# A helical minibinder on the strands of a bacterial ATPase

The starting design is a 68-residue minibinder that lays its second and third helices across a set of strands in its target, a bacterial ATPase. All structures and outcomes here are computed rather than measured, with each effect drawn from a comparison of predicted interfaces.

Target sequence, possibly a single domain: MKTYILKSISIISLFSLFAFAGDTVKEGEFKVSGLCGMCKSRIEKTLKISEVKFAKWDKKSKMLKVAFLSEKITLDSLQQLVASVGHDTEKFKAADSTYAKLPGCCLYRDGQETH

Starting design: SNMKEEIKELLKITKKEAKKNPRIEEPVISFVMMIQDILADDDVSEDLLESIYEFVLEMLEEIEALNQ

Modelled complex:
Amino acid sequence: MKTYILKSISIISLFSLFAFAGDTVKEGEFKVSGLCGMCKSRIEKTLKISEVKFAKWDKKSKMLKVAFLSEKITLDSLQQLVASVGHDTEKFKAADSTYAKLPGCCLYRDGQETH
Amino acid sequence: SNMKEEIKELLKITKKEAKKNPRIEEPVISFVMMIQDILADDDVSEDLLESIYEFVLEMLEEIEALNQ
């Protein structure tokens, strides 16, 4: 028996509005180095976390566009996460050893263009 | 495909509802324009489309509640 139904409804409604309002979603963008569709998949997959609503990386412009919960994560942290899987960002560079393990079509530091 | 078209229809409704409330219009229109730009790209994964669809539904539901 739910003895707290009335309280739960009020609290859930306030928490839903507060959590939704308290989970402010902001737009952000930053450049990410990469060359190919495998890069796009890796970059976008690493950003599939609960703090990110969606993220899209464009291989032509090198721009990552993201909608994120600004009260839970920062653009700097998102850049660090992308760098952690081998892709240099505007503010953070991937470790040399992580970069070196990328597939050949993803080795962007050599100035190489691949399809 | 089907999901892109569903998102495009939801975006039309979302813009219309957001224009009823000047407090929220600007940030909502900004998200709508960002999503429209993403959807214009041929290289959009199904996972990305699902994430966008969920976000647009959540945004529209909040807007409609505010407009009551």

Binder residues M34, I35, I38, I52 and F55 gather around target F54, while binder F31 lies along target V25, K26 and E27. Around them, binder D37, D41 and E58 form salt bridges with target K65, K56 and K53, respectively. Every substitution below is in the binder.

## The two helices and the target's strands

The first variant changes S to D at position 30, I to F at 35, D to Y at 37 and I to M at 52. The serine hydrogen-bonds to target E27, both isoleucines touch target F54, and the aspartate pairs with target K65. Together these substitutions are expected to lower affinity sharply, and no reliable pose emerges. An acid beside E27, a lost salt bridge and crowding at F54 could all contribute.

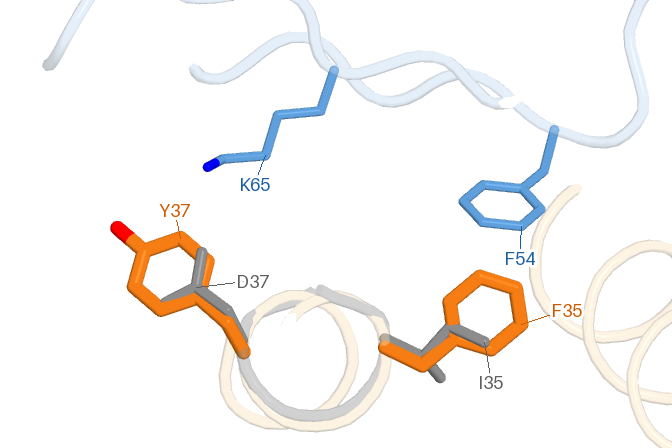
D to Y at 37 and I to F at 35, overlaid on the earlier pose near target F54 and K65, with old side chains gray, new ones orange and target residues blue. The close-ups each come from a single predicted structure, whose polar contacts are dashed; only those that persist from model to model count as bonds in the text.

Next comes L to V at position 48, where helix 3 rests against target K56. This variant is predicted to gain affinity and becomes the working design. Valine keeps the K56 contact, while binder I38 picks up target K65 and binder M34 lets go of target V66. I suspect the shorter side chain lets the helices settle more comfortably.

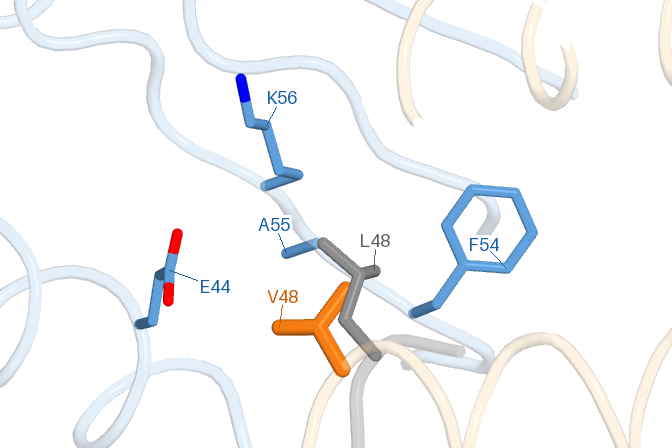
L to V at 48, with target E44, F54, A55 and K56.

On that background, a variant changes F to N at position 31, D to N at 41, V to I at 48 and I to L at 52. The phenylalanine covers target V25 through E27, the aspartate and valine meet target K56, and the isoleucine touches target F54. I'd call this a heavy loser for predicted binding. It has no dependable pose, perhaps because it gives up both a broad nonpolar contact and a salt bridge.

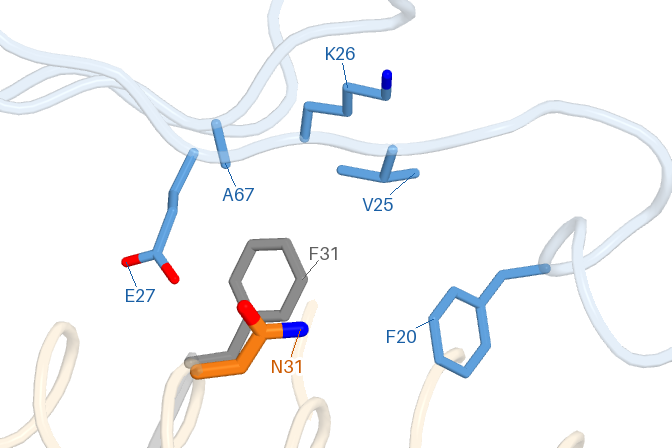
F to N at 31, overlaid on the earlier pose near target V25, K26 and E27.

M to F at position 34 alters a helix 2 residue lying against target E27, F54 and K65. In the prediction, it leaves binding about as it is, and it is not kept. The ring holds those contacts and adds target V66, so there seems to be room for it, though no clear benefit.

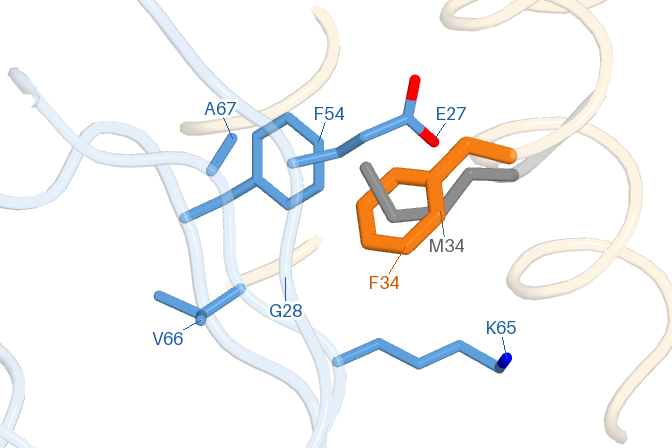
M to F at 34, with target E27, F54, K65 and V66.

Now take S to Y at position 30, M to R at 34, E to S at 62 and L to V at 66. The first two both contact target E27, with the methionine also on F54 and K65; the glutamate touches target F20 and the leucine grazes target L17. With these in place, the binder is predicted to bind far more loosely, with no settled pose. Putting a charge into the nonpolar cluster beside target K65 is one plausible cause.

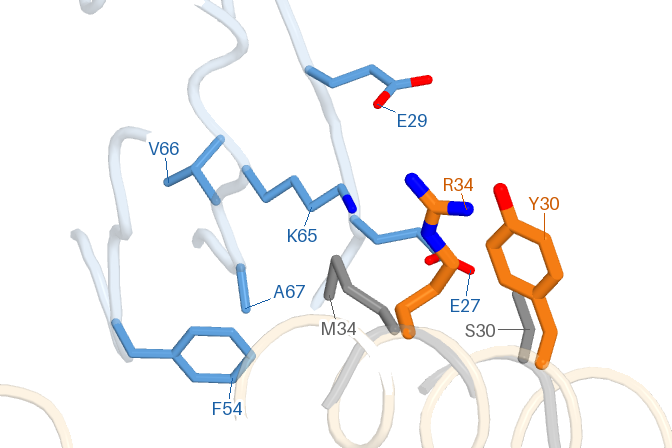
M to R at 34 and S to Y at 30, overlaid on the earlier pose near target E27, F54 and K65.

S to D at position 51 replaces a helix 3 serine that touches target F54. This one leaves predicted affinity essentially unchanged and is set aside. The aspartate retains F54 and pairs with target K48, and binder F55 reaches target F20. The new salt bridge may only repay the cost of drawing its charges out of water.

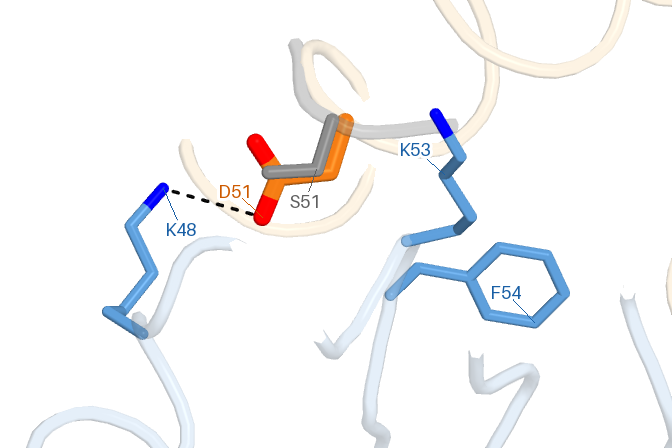
S to D at 51, with target K48, K53 and F54.

The next variant combines S to K at position 30 and F to M at 31, both facing target E27, with M to F at 34 and S to D at 51, both on target F54. The combination is expected to raise affinity, and all four substitutions enter the working design. Binder K30 leans on target E27, and binder M31 keeps the backbone hydrogen bond to E27 while trading target V25 and K26 for F54 and A67. Positions 34 and 51 repeat the contacts they made singly, and binder D43 gains salt bridges to target K40 and K56, though it nears the like-charged D58. Since the changes at 34 and 51 were neutral alone, the gain probably involves 30, 31 or cooperation within the set.

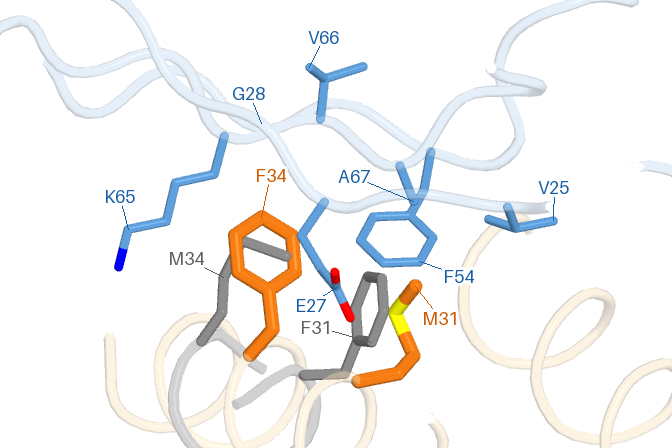
M to F at 34 and F to M at 31, with target E27, F54, K65, V66 and A67.

Another variant changes R to F at position 23, V to W at 28, M to T at 31 and F to Y at 34. The first two have no steady partner, while the others both touch target E27 and F54. It is predicted to lose much of its affinity and cannot be placed reliably. Threonine may be too short to reach F54, and the tyrosine hydroxyl may be awkward to bury.

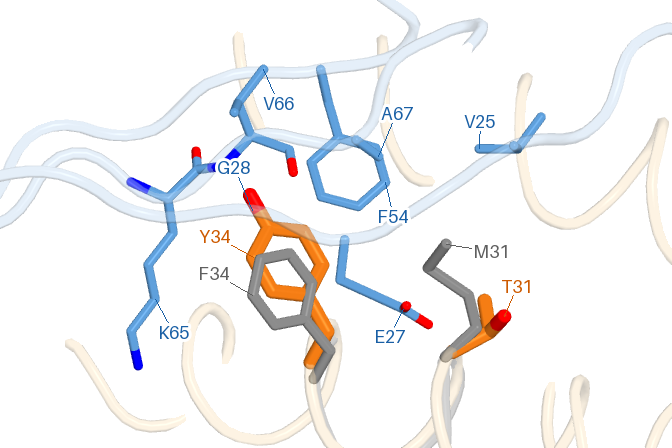
F to Y at 34 and M to T at 31, overlaid on the earlier pose near target E27, F54 and A67.

## Helix 3 and the rim

V to Y at position 48 acts alone, on a valine now tucked against target A55 and K56. I'd call it a loser for predicted binding, by a wide margin. No convincing pose remains. Given that valine also outperforms leucine, the site probably lacks room for a large ring.

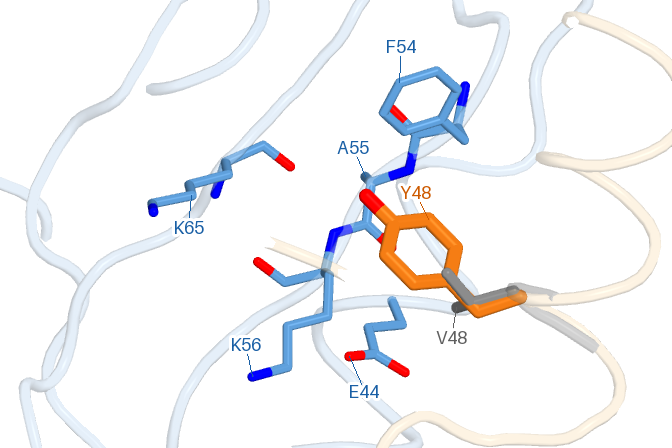
V to Y at 48, overlaid on the earlier pose near target E44, A55 and K56.

E to A at position 62 trims a helix 3 glutamate that has no lasting contact in the working design. As modelled, it leaves binding much as it is, and the glutamate stays. The pose shifts and alanine touches target F20, a contact apparently too peripheral to matter.

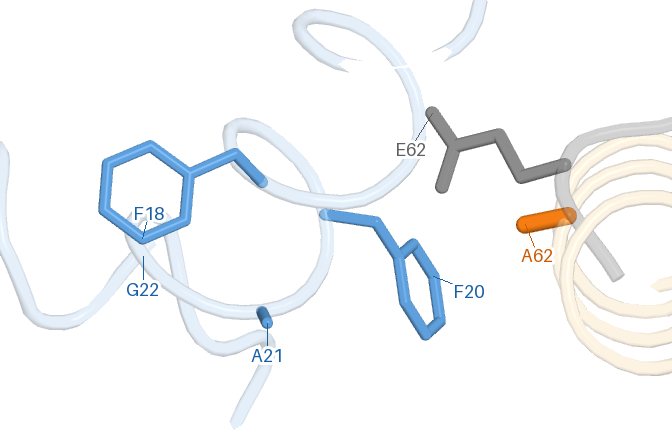
E to A at 62, with target F18, F20, A21 and G22.

Next are M to R at position 33, D to S at 37, E to R at 64 and L to A at 66. Positions 33 and 64 have no regular partner, the aspartate now only brushes target K65, and the leucine rests on target F18. With these changes the binder is expected to bind about as before, and none is carried forward. Serine hydrogen-bonds to K65, neither arginine engages the target, and the F18 contact disappears. These outer positions seem tolerant.

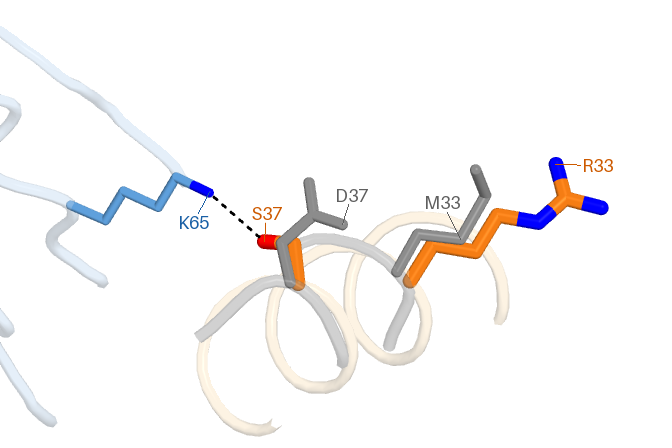
D to S at 37 and M to R at 33, with target K65.

## The cluster around target F54 and the binder's connecting loop

One variant changes F to V at position 34, D to S at 43, D to N at 51 and I to L at 52. Positions 34, 51 and 52 all touch target F54; the loop aspartate at 43 pairs with target K40 and K56, and the one at 51 with target K48. This set greatly weakens predicted affinity, leaving no trustworthy pose. Shrinking a central side chain and removing two acids probably costs both packing and charge pairing.

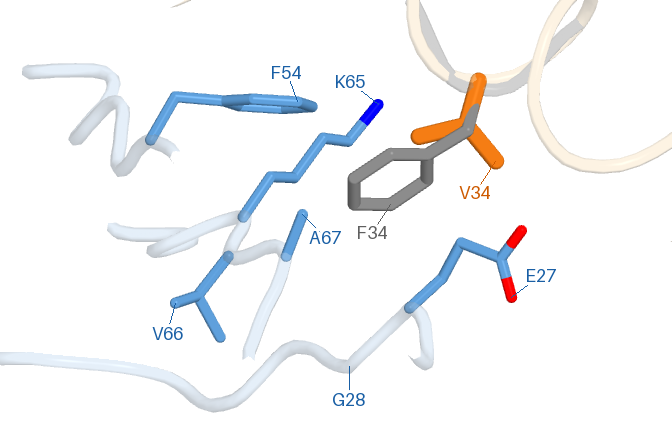
F to V at 34, overlaid on the earlier pose near target E27, F54, K65 and V66.

Then come P to S at position 27, F to Y at 34, D to F at 43 and E to L at 62. The proline skims target E27, the phenylalanine sits among target E27, F54, K65 and V66, the aspartate bridges target K40 and K56, and the glutamate is free. These substitutions are expected to lower affinity steeply, and the placement becomes uncertain. Both variants with tyrosine at 34 fare badly, but neither isolates it, and the lost loop salt bridges could matter as much here.

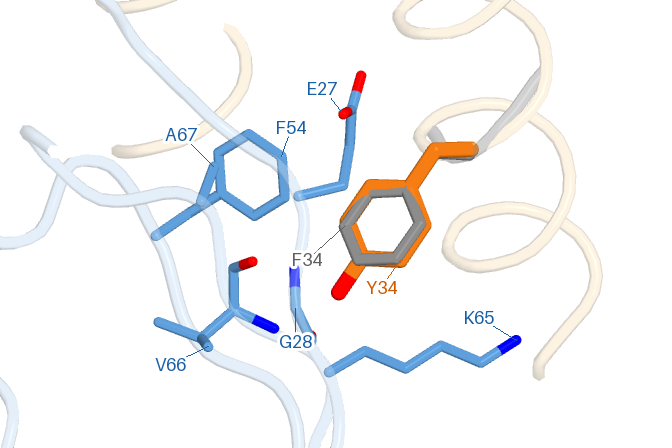
F to Y at 34, overlaid on the earlier pose near target E27, F54, K65 and V66.

Consider R to L at position 23, M to K at 31, F to Q at 55 and E to W at 62. Only the middle two have steady contacts, methionine with target E27, F54 and A67, and phenylalanine with target V25, K53 and F54. The variant is predicted to lose a great deal of affinity, with no well-defined pose. Making two neighbours of F54 polar probably undermines the cluster.

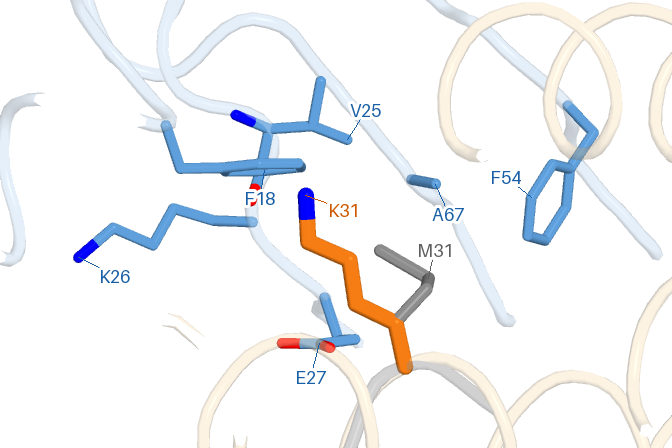
M to K at 31, overlaid on the earlier pose near target V25, E27, F54 and A67.

A different set changes R to P at position 23, D to N at 41, F to I at 55 and L to K at 66. The arginine is unengaged, the aspartate pairs with target K56, the phenylalanine spans target V25, K53 and F54, and the leucine meets target F18. I'd call it a severe loser for modelled binding, and it finds no secure placement. Isoleucine may not cover what the ring does, although the missing salt bridge is also a candidate.

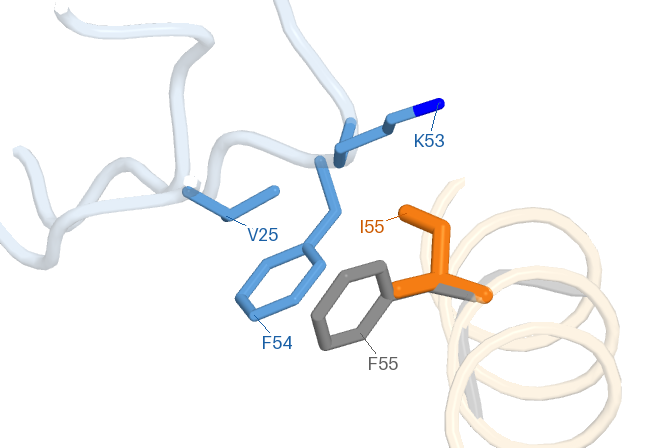
F to I at 55, overlaid on the earlier pose near target V25, K53 and F54.

Next, M to K at position 31 comes with D to Y at 41, V to G at 48 and E to W at 58. The methionine touches target E27, F54 and A67, the valine touches target A55 and K56, and the two acids pair with target K56 and K53. In the prediction, this weakens binding, and the variant is dropped.

The binder adopts a shifted pose. Its K31 leaves target F54 and A67 to pair with E27 and hydrogen-bond to the V25 backbone. Binder Y41 lies against target K56, D58 and K65, binder G48 makes a backbone hydrogen bond to target K56, and binder W58 finds no steady partner. In the loop, binder D42 gains target K60, but binder D43 loses its hydrogen bond to target K40 and its bridge to K56. The new contacts apparently do not repay those lost.

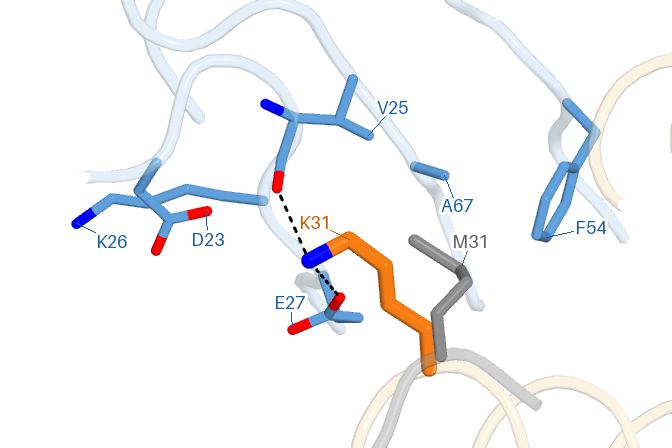
M to K at 31, with target V25, E27, F54 and A67.

Another variant changes M to N at position 31, I to Y at 38, F to Q at 55 and M to L at 59. The first three surround target F54, the isoleucine also touching target K56 and K65, while position 59 has no steady contact. With these substitutions the binder is expected to bind much more loosely, and no credible pose appears. Two amides and a bulkier ring probably disrupt the packing around F54.

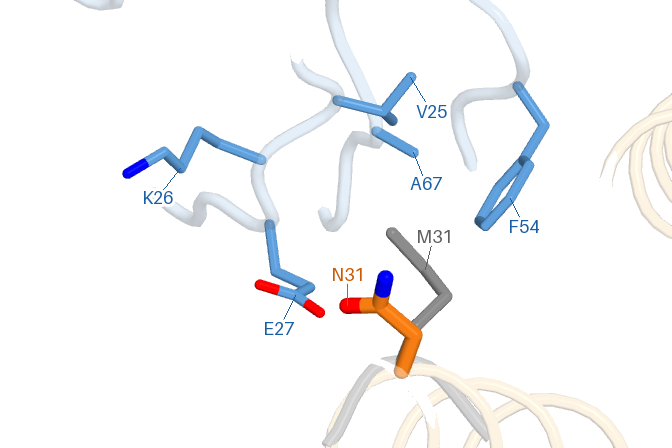
M to N at 31, overlaid on the earlier pose near target V25, E27, F54 and A67.

## The whole interface

The best design carries L to V at position 48, together with S to K at 30, F to M at 31, M to F at 34 and S to D at 51. Its interface is confidently modelled, and its predicted binding is far better than that of the starting design.

Final design: SNMKEEIKELLKITKKEAKKNPRIEEPVIKMVMFIQDILADDDVSEDVLEDIYEFVLEMLEEIEALNQ

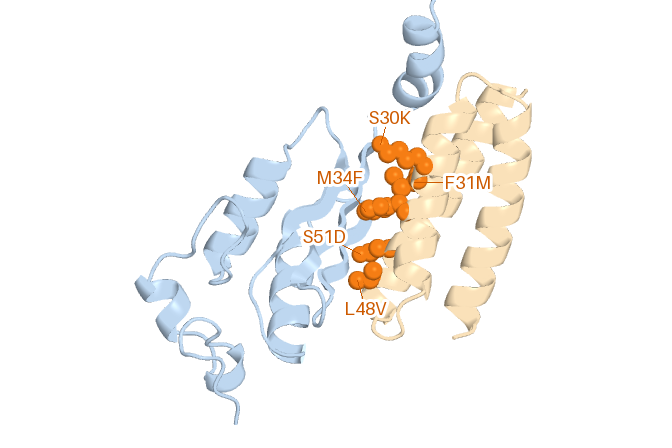
The final complex, with the target pale blue, the binder pale orange and side chains that differ from the start as orange spheres.

The predictions favor a nonpolar cluster around target F54, built from binder M31, F34, I35, I38, I52 and F55, with methionine about as good as phenylalanine at 34 where they were compared directly. At binder position 48 they favor a compact valine over leucine, and strongly over tyrosine. Around that centre, the favored design sets acids at 41, 43, 51 and 58 against the target's lysines and rests a lysine at 30 on target E27, though the acid at 51 brings no clear gain alone. Binder positions 33, 37, 62, 64 and 66 appear to allow some change.

The clearest thing to avoid is a large ring at 48. The predictions also disfavor polar replacements at 31, 34 and 55, smaller side chains at 34 and 55, aromatic ones at 35 and 38, and loss of the loop acids at 41 and 43, although those warnings all rest on variants with several substitutions at once.